# Shaping an antibody Fv against a DUF2282 protein

The target is a DUF2282 domain-containing protein from Pseudomonadota. Its site spans several beta strands, their adjoining loops and a spot on a nearby helix.

Target sequence: MKPKFAALILGTTFSMAHAGTPVYGVSKDLGEALEKSVSAVEKAAQAHGTCVSTYPSLDTCKEAKGYWQCTAIRANHKGSCANKPSDLDNVIKAAKGLSGPAAKLGL

Starting Fv: VH: EVQLVESGGGLVQPGGSLRLSCAASGFTFSNYEMNWVRQAPGKGLEWVSWIFPVVDFDYYADSVKGRFTISRDNAKNSLSLQMNSLRDEDTAVYYCARDYEPESGGGMGVWGQGTTVTVSS VL: DIQMTQSPSSVSASVGDRVTITCRASQGISNKLAWYQQKPGKAPKFLIYAASSLHSGVPSRFSGSGSGTDFTLTISSLQPEDFATYYCLQDYTSPLTFGGGTKVEIK

In silico complex, binder last:
């Protein structure tokens, strides 16, 4: 089955239809945003009866208006599961206390 | 086809309360940060508050902090502004506005026509 | 908070004139600046985002430039429908702040 666009999403360059739903963590603090996104996606996956499709990383975090938003993806169906990256907890710890547009430079 | 329609404006006495609503249609409401912006008669635009799409995370202008509460109901495609302890200076047209980009960013790309709040003794 | 100083507060110009409106931020805001047009009794209309990117459907006579603290909106050849008040907005950090507005009047 080829991917389909399942929803209207701006920026269609990311547009392969996926069996996943985005979940977000938001904070002034980059590390807290990452941590919240992990907690939120694992909770959403458990509630949906599936798994995490994509864990967040520094590359899935963007800053706007003085706040960080990190994106993770809950799988809509079993079979597209990812393992939690082994370094993610260390990245979260290193990113805590970093805020504002230049937060990634402190890493 | 993207639409925002504000309602709930009216005349209220100082110290009173009012709840504004904004009905959204034509887009996936839960993907967008939403804003309230106001404009007093003959004055410029003043940003009031934003709220993130699916996380209960919001921010307020100092002029309304502690008196106004932004909220959203993604199941009903609605944004709300609860305004308490109203003052004369809160008299304005209140606009509902959606961020241009999904999640957050790019300025406020979509605006409703506004609803008028008049605070007068 | 970031103060946005917009100038001039008003301008009177003829059809066909080049009109320039400036906006200055009290600190660097990168390219996180938008421009809006507002006619009496109407909601603001989105013109420009990211300092220089034209929103879809905006006539090419509108252009934006600048980064950091100094920003310019230019109308290259003023038309009768351009009678309006223009606002800049910074969305670099919260609280979001508008400039005071520039009223463009057609002679």
């Amino acid at each position: 089955m080829k991917p389909k666009f399942a929803a209207l999403i701006l920026g269609t360059t990311f547009s392969m239809a996926h069996a996943g739903t985005p979940v977000y963590g938001v904070s002034k603090d980059l590390g807290e945003a990452l941590e919240k996104s992990v907690s939120a996606v694992e909770k959403a996956a458990q509630a949906h009866g599936t798994c995490v499709s994509t864990y967040p990383s520094l590359d899935t975090c963007k800053e706007a208006k003085g706040y960080w938003q990190c994106t993770a993806i809950r799988a809509n169906h079993k079979g597209s599961c990812a393992n939690k990256p082994s370094d993610l907890d260390n990245v979260i710890k290193a990113a805590k206390g970093l805020s504002g547009p230049a937060a990634k430079l402190g890493l | 086809e993207v639409q925002l329609v504000e309602s709930g404006g009216g005349l209220v006495q100082p110290g009173g309360s009012l709840r504004l609503s904004c009905a959204a249609s034509g887009f996936t409401f839960s993907n967008y940060e939403m804003n309230w912006v106001r404009q007093a008669p003959g004055k410029g635009l003043e940003w009031v508050s934003w709220i993130f799409p699916v996380v209960d995370f919001d921010y307020y202008a100092d002029s309304v902090k502690g008196r106004f509460t932004i909220s959203r109901d993604n199941a009903k495609n609605s944004l709300s502004l609860q305004m308490n302890s109203l003052r004369d200076e809160d008299t304005a047209v209140y606009y509902c506005a959606r961020d241009y980009e999904p999640e957050s960013g790019g300025g406020m790309g979509v605006w409703g026509q506004g609803t008028t709040v008049t605070v007068s003794s | 908070d970031i103060q946005m100083t917009q100038s001039p507060s008003s301008v009177s110009a003829s059809v066909g004139d080049r009109v320039t409106i400036t906006c200055r931020a009290s600190q660097g805001i990168s390219n996180k600046l938008a421009w809006y047009q507002q006619k009496p009794g109407k909601a603001p209309k989105f013109l420009i985002y990211a300092a220089s990117s034209l929103h879809s459907g905006v006539p090419s006579r509108f252009s934006g430039s600048g980064s950091g603290t100094d920003f310019t909106l230019t109308i290259s050849s003023l038309q009768p429908e351009d009678f309006a008040t223009y606002y800049c907005l910074q969305d670099y950090t919260s609280p979001l702040t508008f400039g005071g507005g520039t009223k463009v009047e057609i002679k």

Every structure and every effect on binding described here is a computed estimate, and none has been measured. Binder residues carry HC (heavy chain) or LC (light chain), while residues without a prefix belong to the target. Numbering runs sequentially along each chain and follows no antibody scheme.

In the starting model, the target's Lys65 forms salt bridges with HC Glu33 and HC Asp99 and rests against HC Trp50 and LC Leu96. CDR-H2 covers Tyr24, Val26 and Tyr67, while CDR-L3 hydrogen-bonds to the backbone of Lys65 and Gly66 and touches Pro101. Each mutant is built on, and compared with, the best design so far, called the baseline.

## CDR-H2 and CDR-L3

Swap in HC F57D + HC Y100F and the Fv ends up a weaker predicted binder. HC Phe57 lies against Val26 and Tyr67, whereas HC Tyr100 has no lasting contact. The mutant cannot be placed reliably on the target. A charge on that greasy patch is a plausible cause, although the two swaps are not separated.

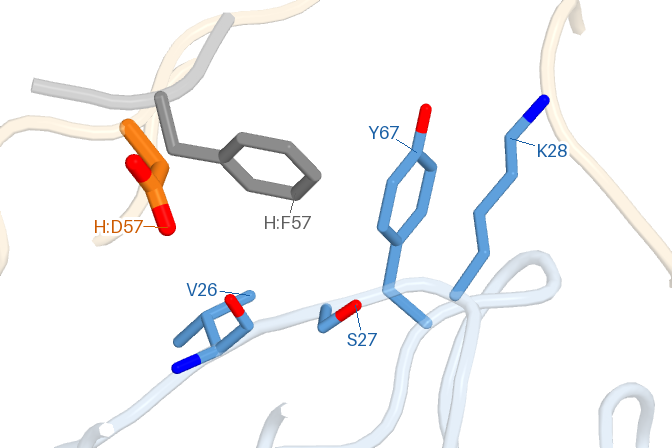
HC F57D near Val26, Ser27, Lys28 and Tyr67, with the old side chain gray, the new one orange and target residues blue. These views use one predicted model apiece and draw its polar contacts as dashes; the text counts only contacts that most of the models share.

In a word, the forecast for LC L96E is worse. LC Leu96 leans on Lys65, and with glutamate there the model finds no dependable arrangement. An acid beside a lysine sounds attractive, but much of a lysine is hydrocarbon, and this one already has two acidic partners. A nonpolar neighbor probably serves it better.

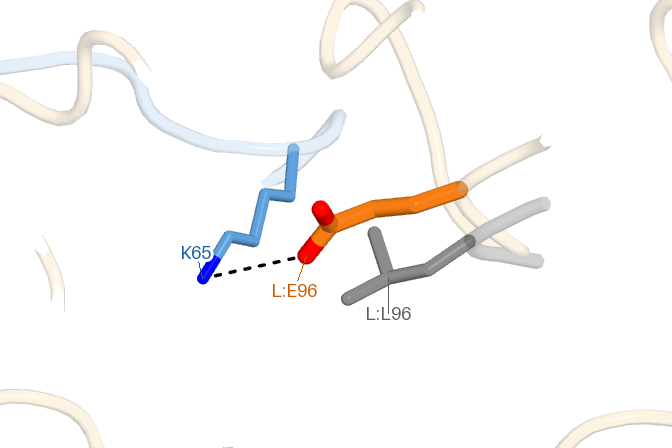
LC L96E beside the target's Lys65.

## The heavy-chain loops and the strands

With HC E103L + HC G109D, binding is expected to increase over the baseline. HC Glu103 has no stable partner, but the leucine settles against Lys62 and Gln69, presumably using the hydrocarbon portions of their side chains. HC position 109 makes no steady contact before or after. The new packing is the visible explanation, though neither swap is tested alone. Both are carried forward into the new baseline.

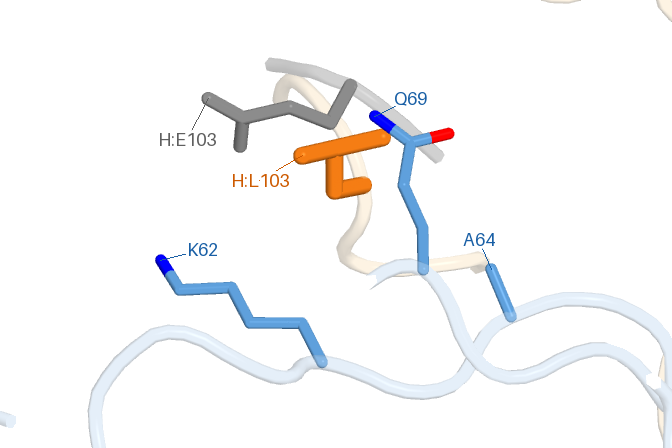
HC E103L with Lys62, Ala64 and Gln69, the old binder overlaid on the new pose.

HC E33R + HC V55I may render the binder far less potent, according to the prediction. In this baseline HC Glu33 still pairs with Lys65, while HC Val55 has no consistent contact. The mutant has no trustworthy pose. Arginine would replace attraction to Lys65 with repulsion, making it the likelier culprit, but the isoleucine cannot be cleared.

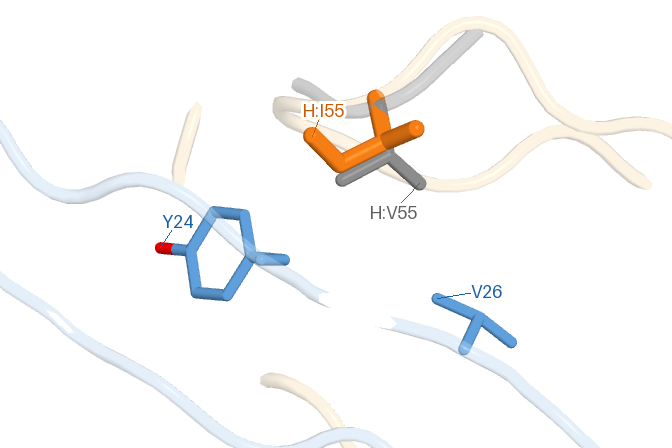
HC V55I near Tyr24 and Val26, the mutant overlaid on the earlier design's pose.

In this binder, HC S104D reduces predicted binding. HC Ser104 only grazes Glu63 and Ala64, and the aspartate holds on to neither. The Fv shifts, and HC Leu103 comes away from Gln69. Repulsion from Glu63 may be what disturbs the loop.

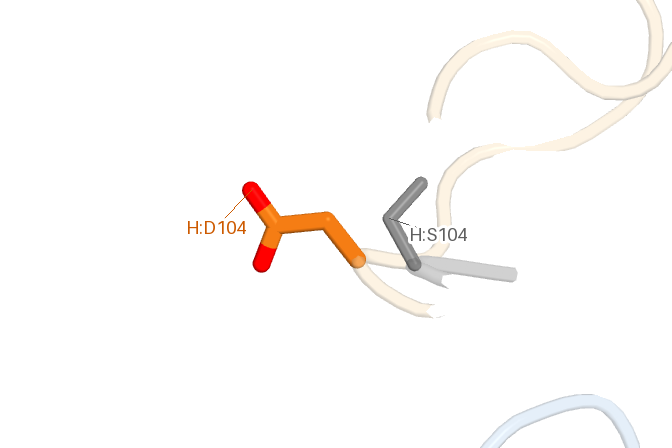
HC S104D, with the old binder overlaid on the new pose and no target residue near enough to draw.

For HC F57V, the computed verdict on binding is unfavorable. Valine keeps the phenylalanine's contact with Val26 but not with Tyr67, and HC Val54 also loses Tyr24. Being hydrophobic is apparently not enough here: the ring seems to supply the reach needed to span the patch.

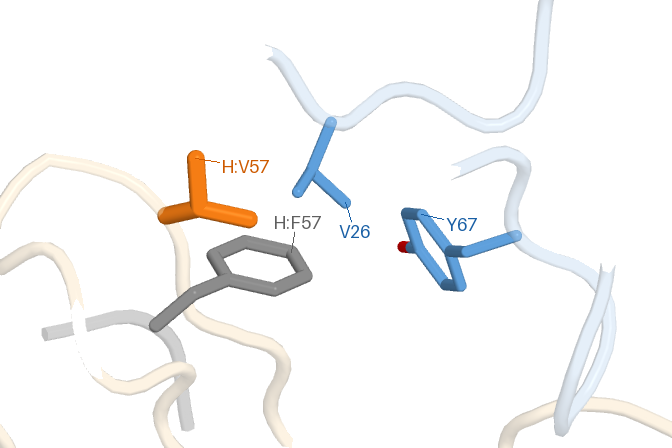
HC F57V alongside Val26 and Tyr67.

## Around the Lys65 loop and Pro101

Swap in LC K32L and the modelled Fv ends up a far weaker binder. In the baseline, LC Lys32 forms a salt bridge with Glu63 and rests on Pro101. No reliable pose emerges for the mutant. Leucine could in principle sit against a proline, but it cannot pair with an acid, so the missing charge may matter.

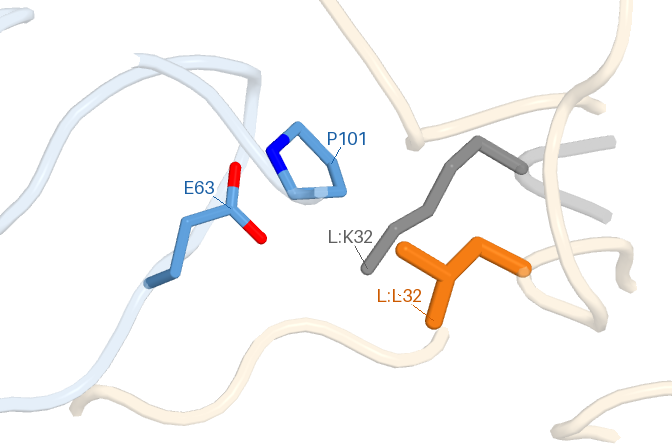
LC K32L near Glu63 and Pro101.

Summed up in a word, the prediction for HC N35Y is worse. HC Asn35 hydrogen-bonds to Lys65, and tyrosine keeps such a bond while adding packing. However, the Fv moves, separating HC Val54 from Tyr24, HC Leu103 from Gln69 and LC Lys32 from Glu63. The larger ring seems to buy a local contact at the expense of the wider fit.

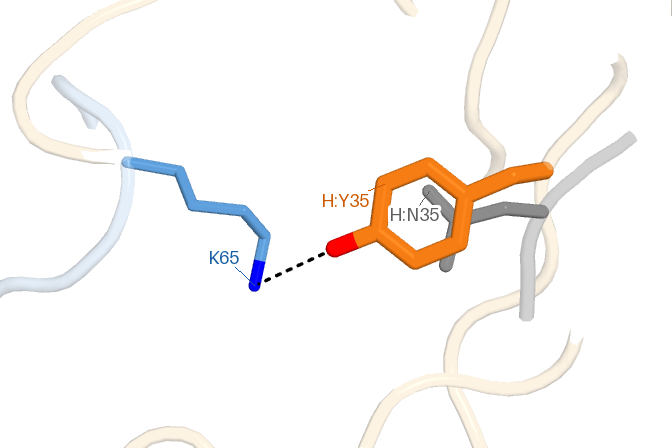
HC N35Y next to Lys65.

Once HC D99F is introduced, binding is expected to fall sharply. The swap removes a salt bridge to Lys65, and the complex can no longer be modelled with confidence. Phenylalanine offers no countercharge to the lysine and probably crowds it as well.

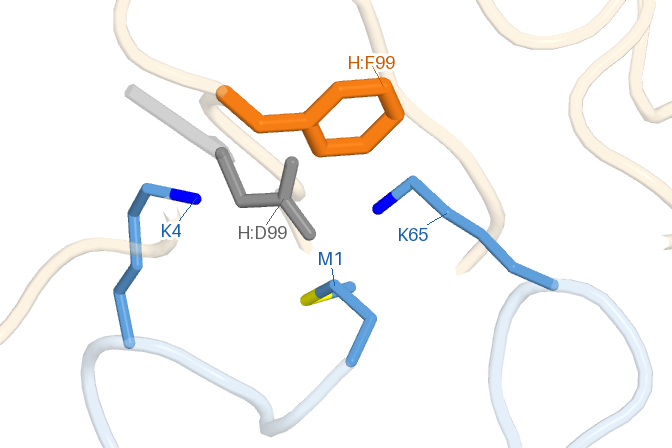
HC D99F with the target's Met1, Lys4 and Lys65.

LC S94E may leave the binder less potent, the model suggests. LC Ser94 has a backbone-to-backbone hydrogen bond with Lys65 and also bonds to that backbone through its hydroxyl. Glutamate keeps only the former, though it gains packing and a salt bridge with Lys28. Elsewhere, HC Asn35 loses Lys65, and LC Lys32 loses Glu63 and Pro101. The new ion pair apparently does not repay these losses.

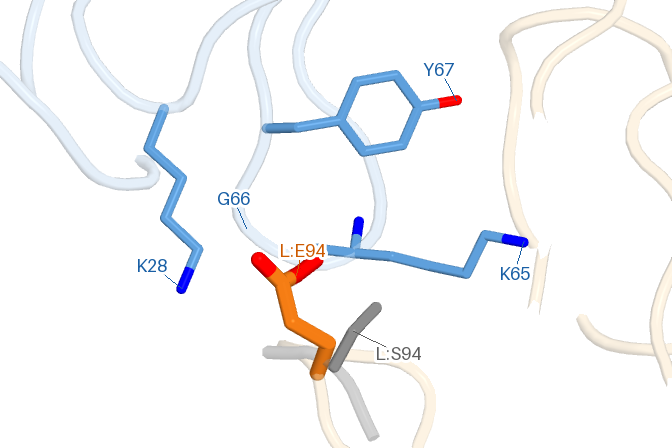
LC S94E among Lys28, Lys65, Gly66 and Tyr67.

In this Fv, LC Y92L + LC L96F lowers computed binding. Both positions keep their partners: Gly66 and Pro101 for LC Leu92, and Lys65 for LC Phe96. The pose shifts, however, adding contacts with Ser27, Pro101 and Lys104 while parting HC Asn35 and HC Trp50 from Lys65 and LC Lys32 from Glu63. This looks like a poor trade of central contacts for peripheral ones, with neither swap singled out.

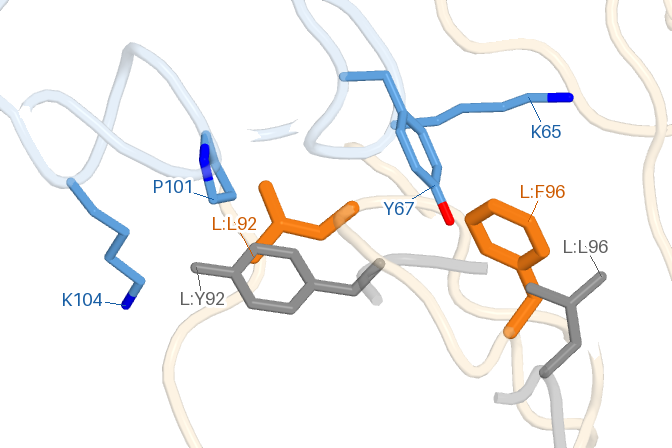
LC Y92L + LC L96F with Lys65, Tyr67, Pro101 and Lys104.

For HC Y59F + LC K32T, the predicted effect is strongly unfavorable. In the baseline HC Tyr59 lies against Tyr67 and LC Lys32 engages Glu63 and Pro101, but the mutant yields no convincing placement. Both mutants lacking LC Lys32 fare very badly, which points toward that swap, although losing the tyrosine hydroxyl may contribute.

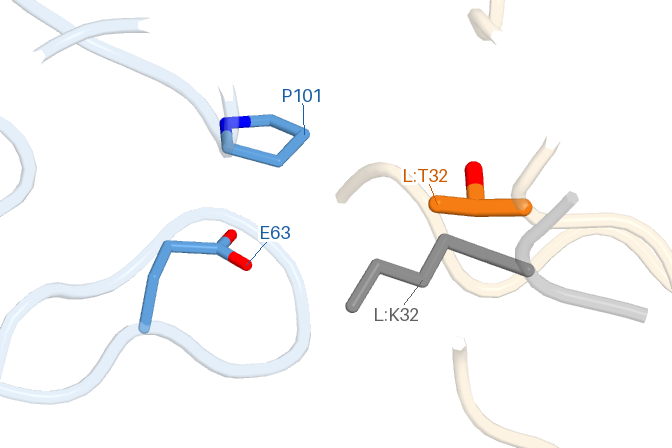
LC K32T beside Glu63 and Pro101.

## The surface near Tyr67 and Gln69

Swap in HC E33D + HC L103G and the result is a weaker predicted binder. The shorter acid retains the salt bridge to Lys65, though HC Asn35 loses its hydrogen bond there. Glycine merely brushes Lys62, Glu63 and Ala64, where leucine rests on Lys62 and Gln69. This fits a useful role for the leucine, but the shortened acid could share the blame.

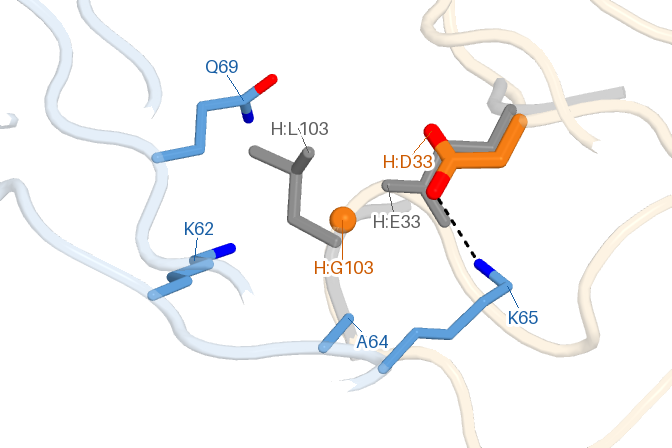
HC E33D + HC L103G with Lys62, Ala64, Lys65 and Gln69.

The word for HC F52H is better, and by a wide predicted margin. In the baseline, HC Phe52 simply rests against Gln69. Histidine hydrogen-bonds to that glutamine and nestles against Val26 and Tyr67. A smaller ring with polar nitrogens plausibly suits this border between a greasy patch and an amide.

The neighbors adjust too. HC Glu33 gains a hydrogen bond to Tyr67, HC Tyr59 gains one to Lys28, and HC Phe57 reaches Ser27. Meanwhile HC Asn35 lets go of Lys65, and LC Lys32 of Glu63 and Pro101, so those contacts are not indispensable and may not fully explain the earlier results. HC F52H joins the baseline.

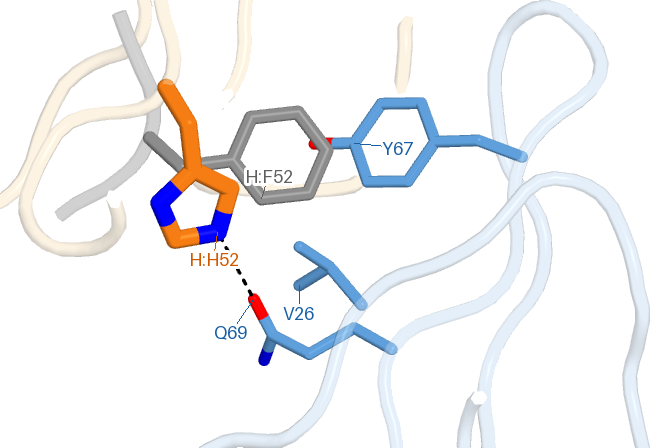
HC F52H with Val26, Tyr67 and Gln69.

## Where the two chains meet the target

HC W50R + LC Y92T is predicted to make the binder far less potent. HC Trp50 lies against Lys65 and Tyr67, and LC Tyr92 against Pro101. Without those rings, the model settles on no credible pose. Lost packing and a positive charge near Lys65 are both reasonable explanations, and this mutant cannot distinguish them.

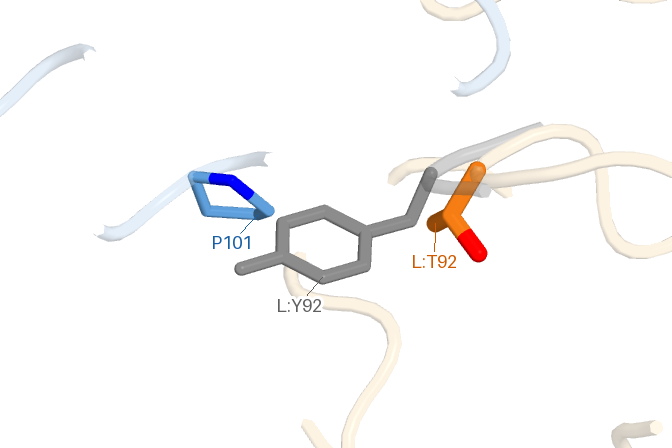
LC Y92T next to Pro101.

In this binder, HC D99Q weakens modelled binding. Glutamine still hydrogen-bonds to Lys65, but the aspartate's salt bridge is gone. Together with the phenylalanine result, this suggests that the negative charge itself matters, and that a neutral polar group is only a partial substitute.

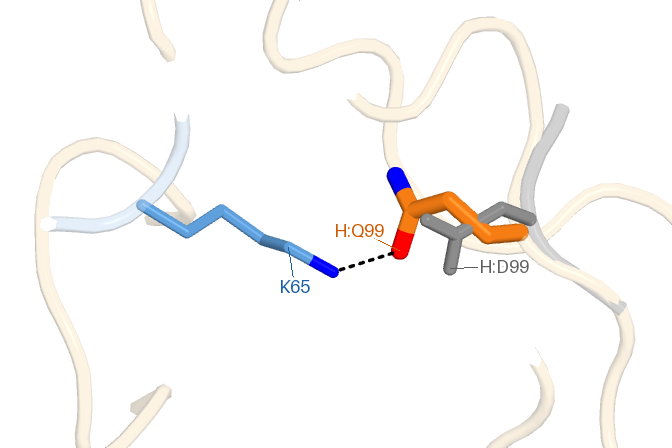
HC D99Q beside Lys65, the old binder overlaid on the new pose.

The computed call on HC S104R + HC G107A is roughly neutral. HC Ser104 just skims Ala64, HC Gly107 has no steady partner, and neither replacement finds one. HC Leu103 loses Gln69 without an evident penalty, so that loss alone may not explain the earlier HC S104D result. The swaps are not kept.

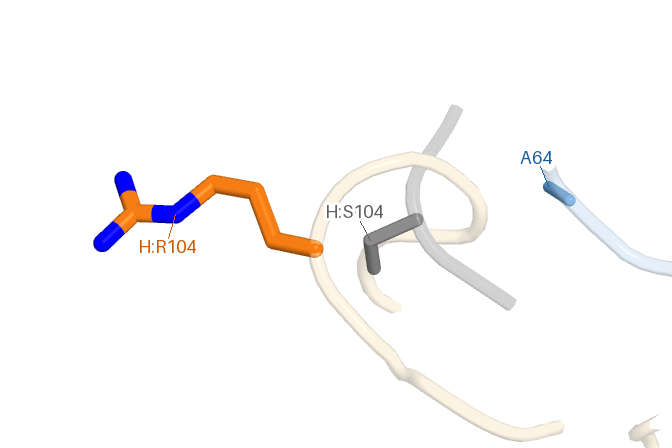
HC S104R near Ala64.

With LC D91Y, binding is expected to stay about level with the baseline. Aspartate and tyrosine each make only glancing contact with Lys65, which may be why so large a chemical change matters so little. The baseline stays as it is.

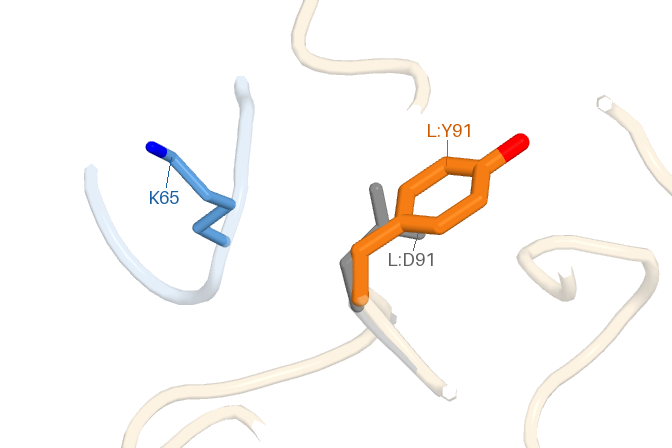
LC D91Y near Lys65.

## The whole interface

The best design overall carries HC F52H + HC E103L + HC G109D and an unchanged light chain. It is predicted to bind far better than the starting Fv, with moderate confidence in the modelled interface.

Final Fv: VH: EVQLVESGGGLVQPGGSLRLSCAASGFTFSNYEMNWVRQAPGKGLEWVSWIHPVVDFDYYADSVKGRFTISRDNAKNSLSLQMNSLRDEDTAVYYCARDYEPLSGGGMDVWGQGTTVTVSS VL: DIQMTQSPSSVSASVGDRVTITCRASQGISNKLAWYQQKPGKAPKFLIYAASSLHSGVPSRFSGSGSGTDFTLTISSLQPEDFATYYCLQDYTSPLTFGGGTKVEIK

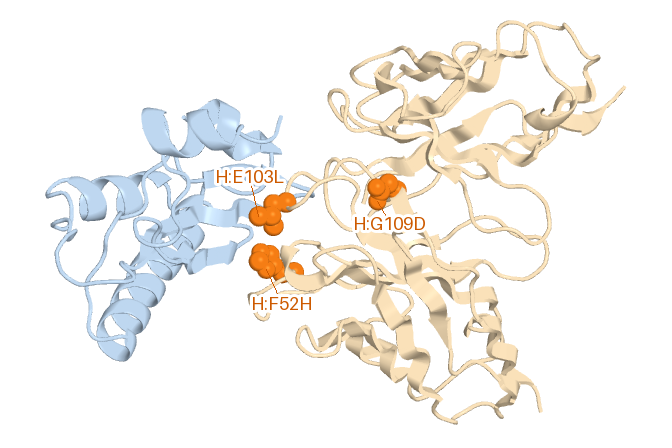
The final complex, with the target pale blue, the binder pale orange and the side chains that differ from the start as orange spheres.

The predictions favor a binder that encloses Lys65. That means acids at HC 33 and HC 99 for its charge, tryptophan at HC 50 and leucine at LC 96 along its side chain, and serine at LC 94 for its backbone.

On the strands, they favor valines at HC 54 and HC 55 over Tyr24, an aromatic ring at HC 57 spanning Val26 and Tyr67, and tyrosine at HC 59 bonding to Lys28. The clearest single gain is histidine at HC 52, which combines packing with a hydrogen bond to Gln69. Leucine at HC 103 probably helps, though it is only tested alongside other swaps. LC Tyr92 covers Pro101, and LC Lys32 is prudent to keep even though its contacts are absent from the final model.

The predictions disfavor neutralizing or reversing the acids paired with Lys65, adding acids at LC 94, LC 96 or HC 104, shrinking HC 57, and placing a bulky ring at HC 35. Against this target, a new contact appears to pay only when the fit around Lys65 and across the strands largely survives.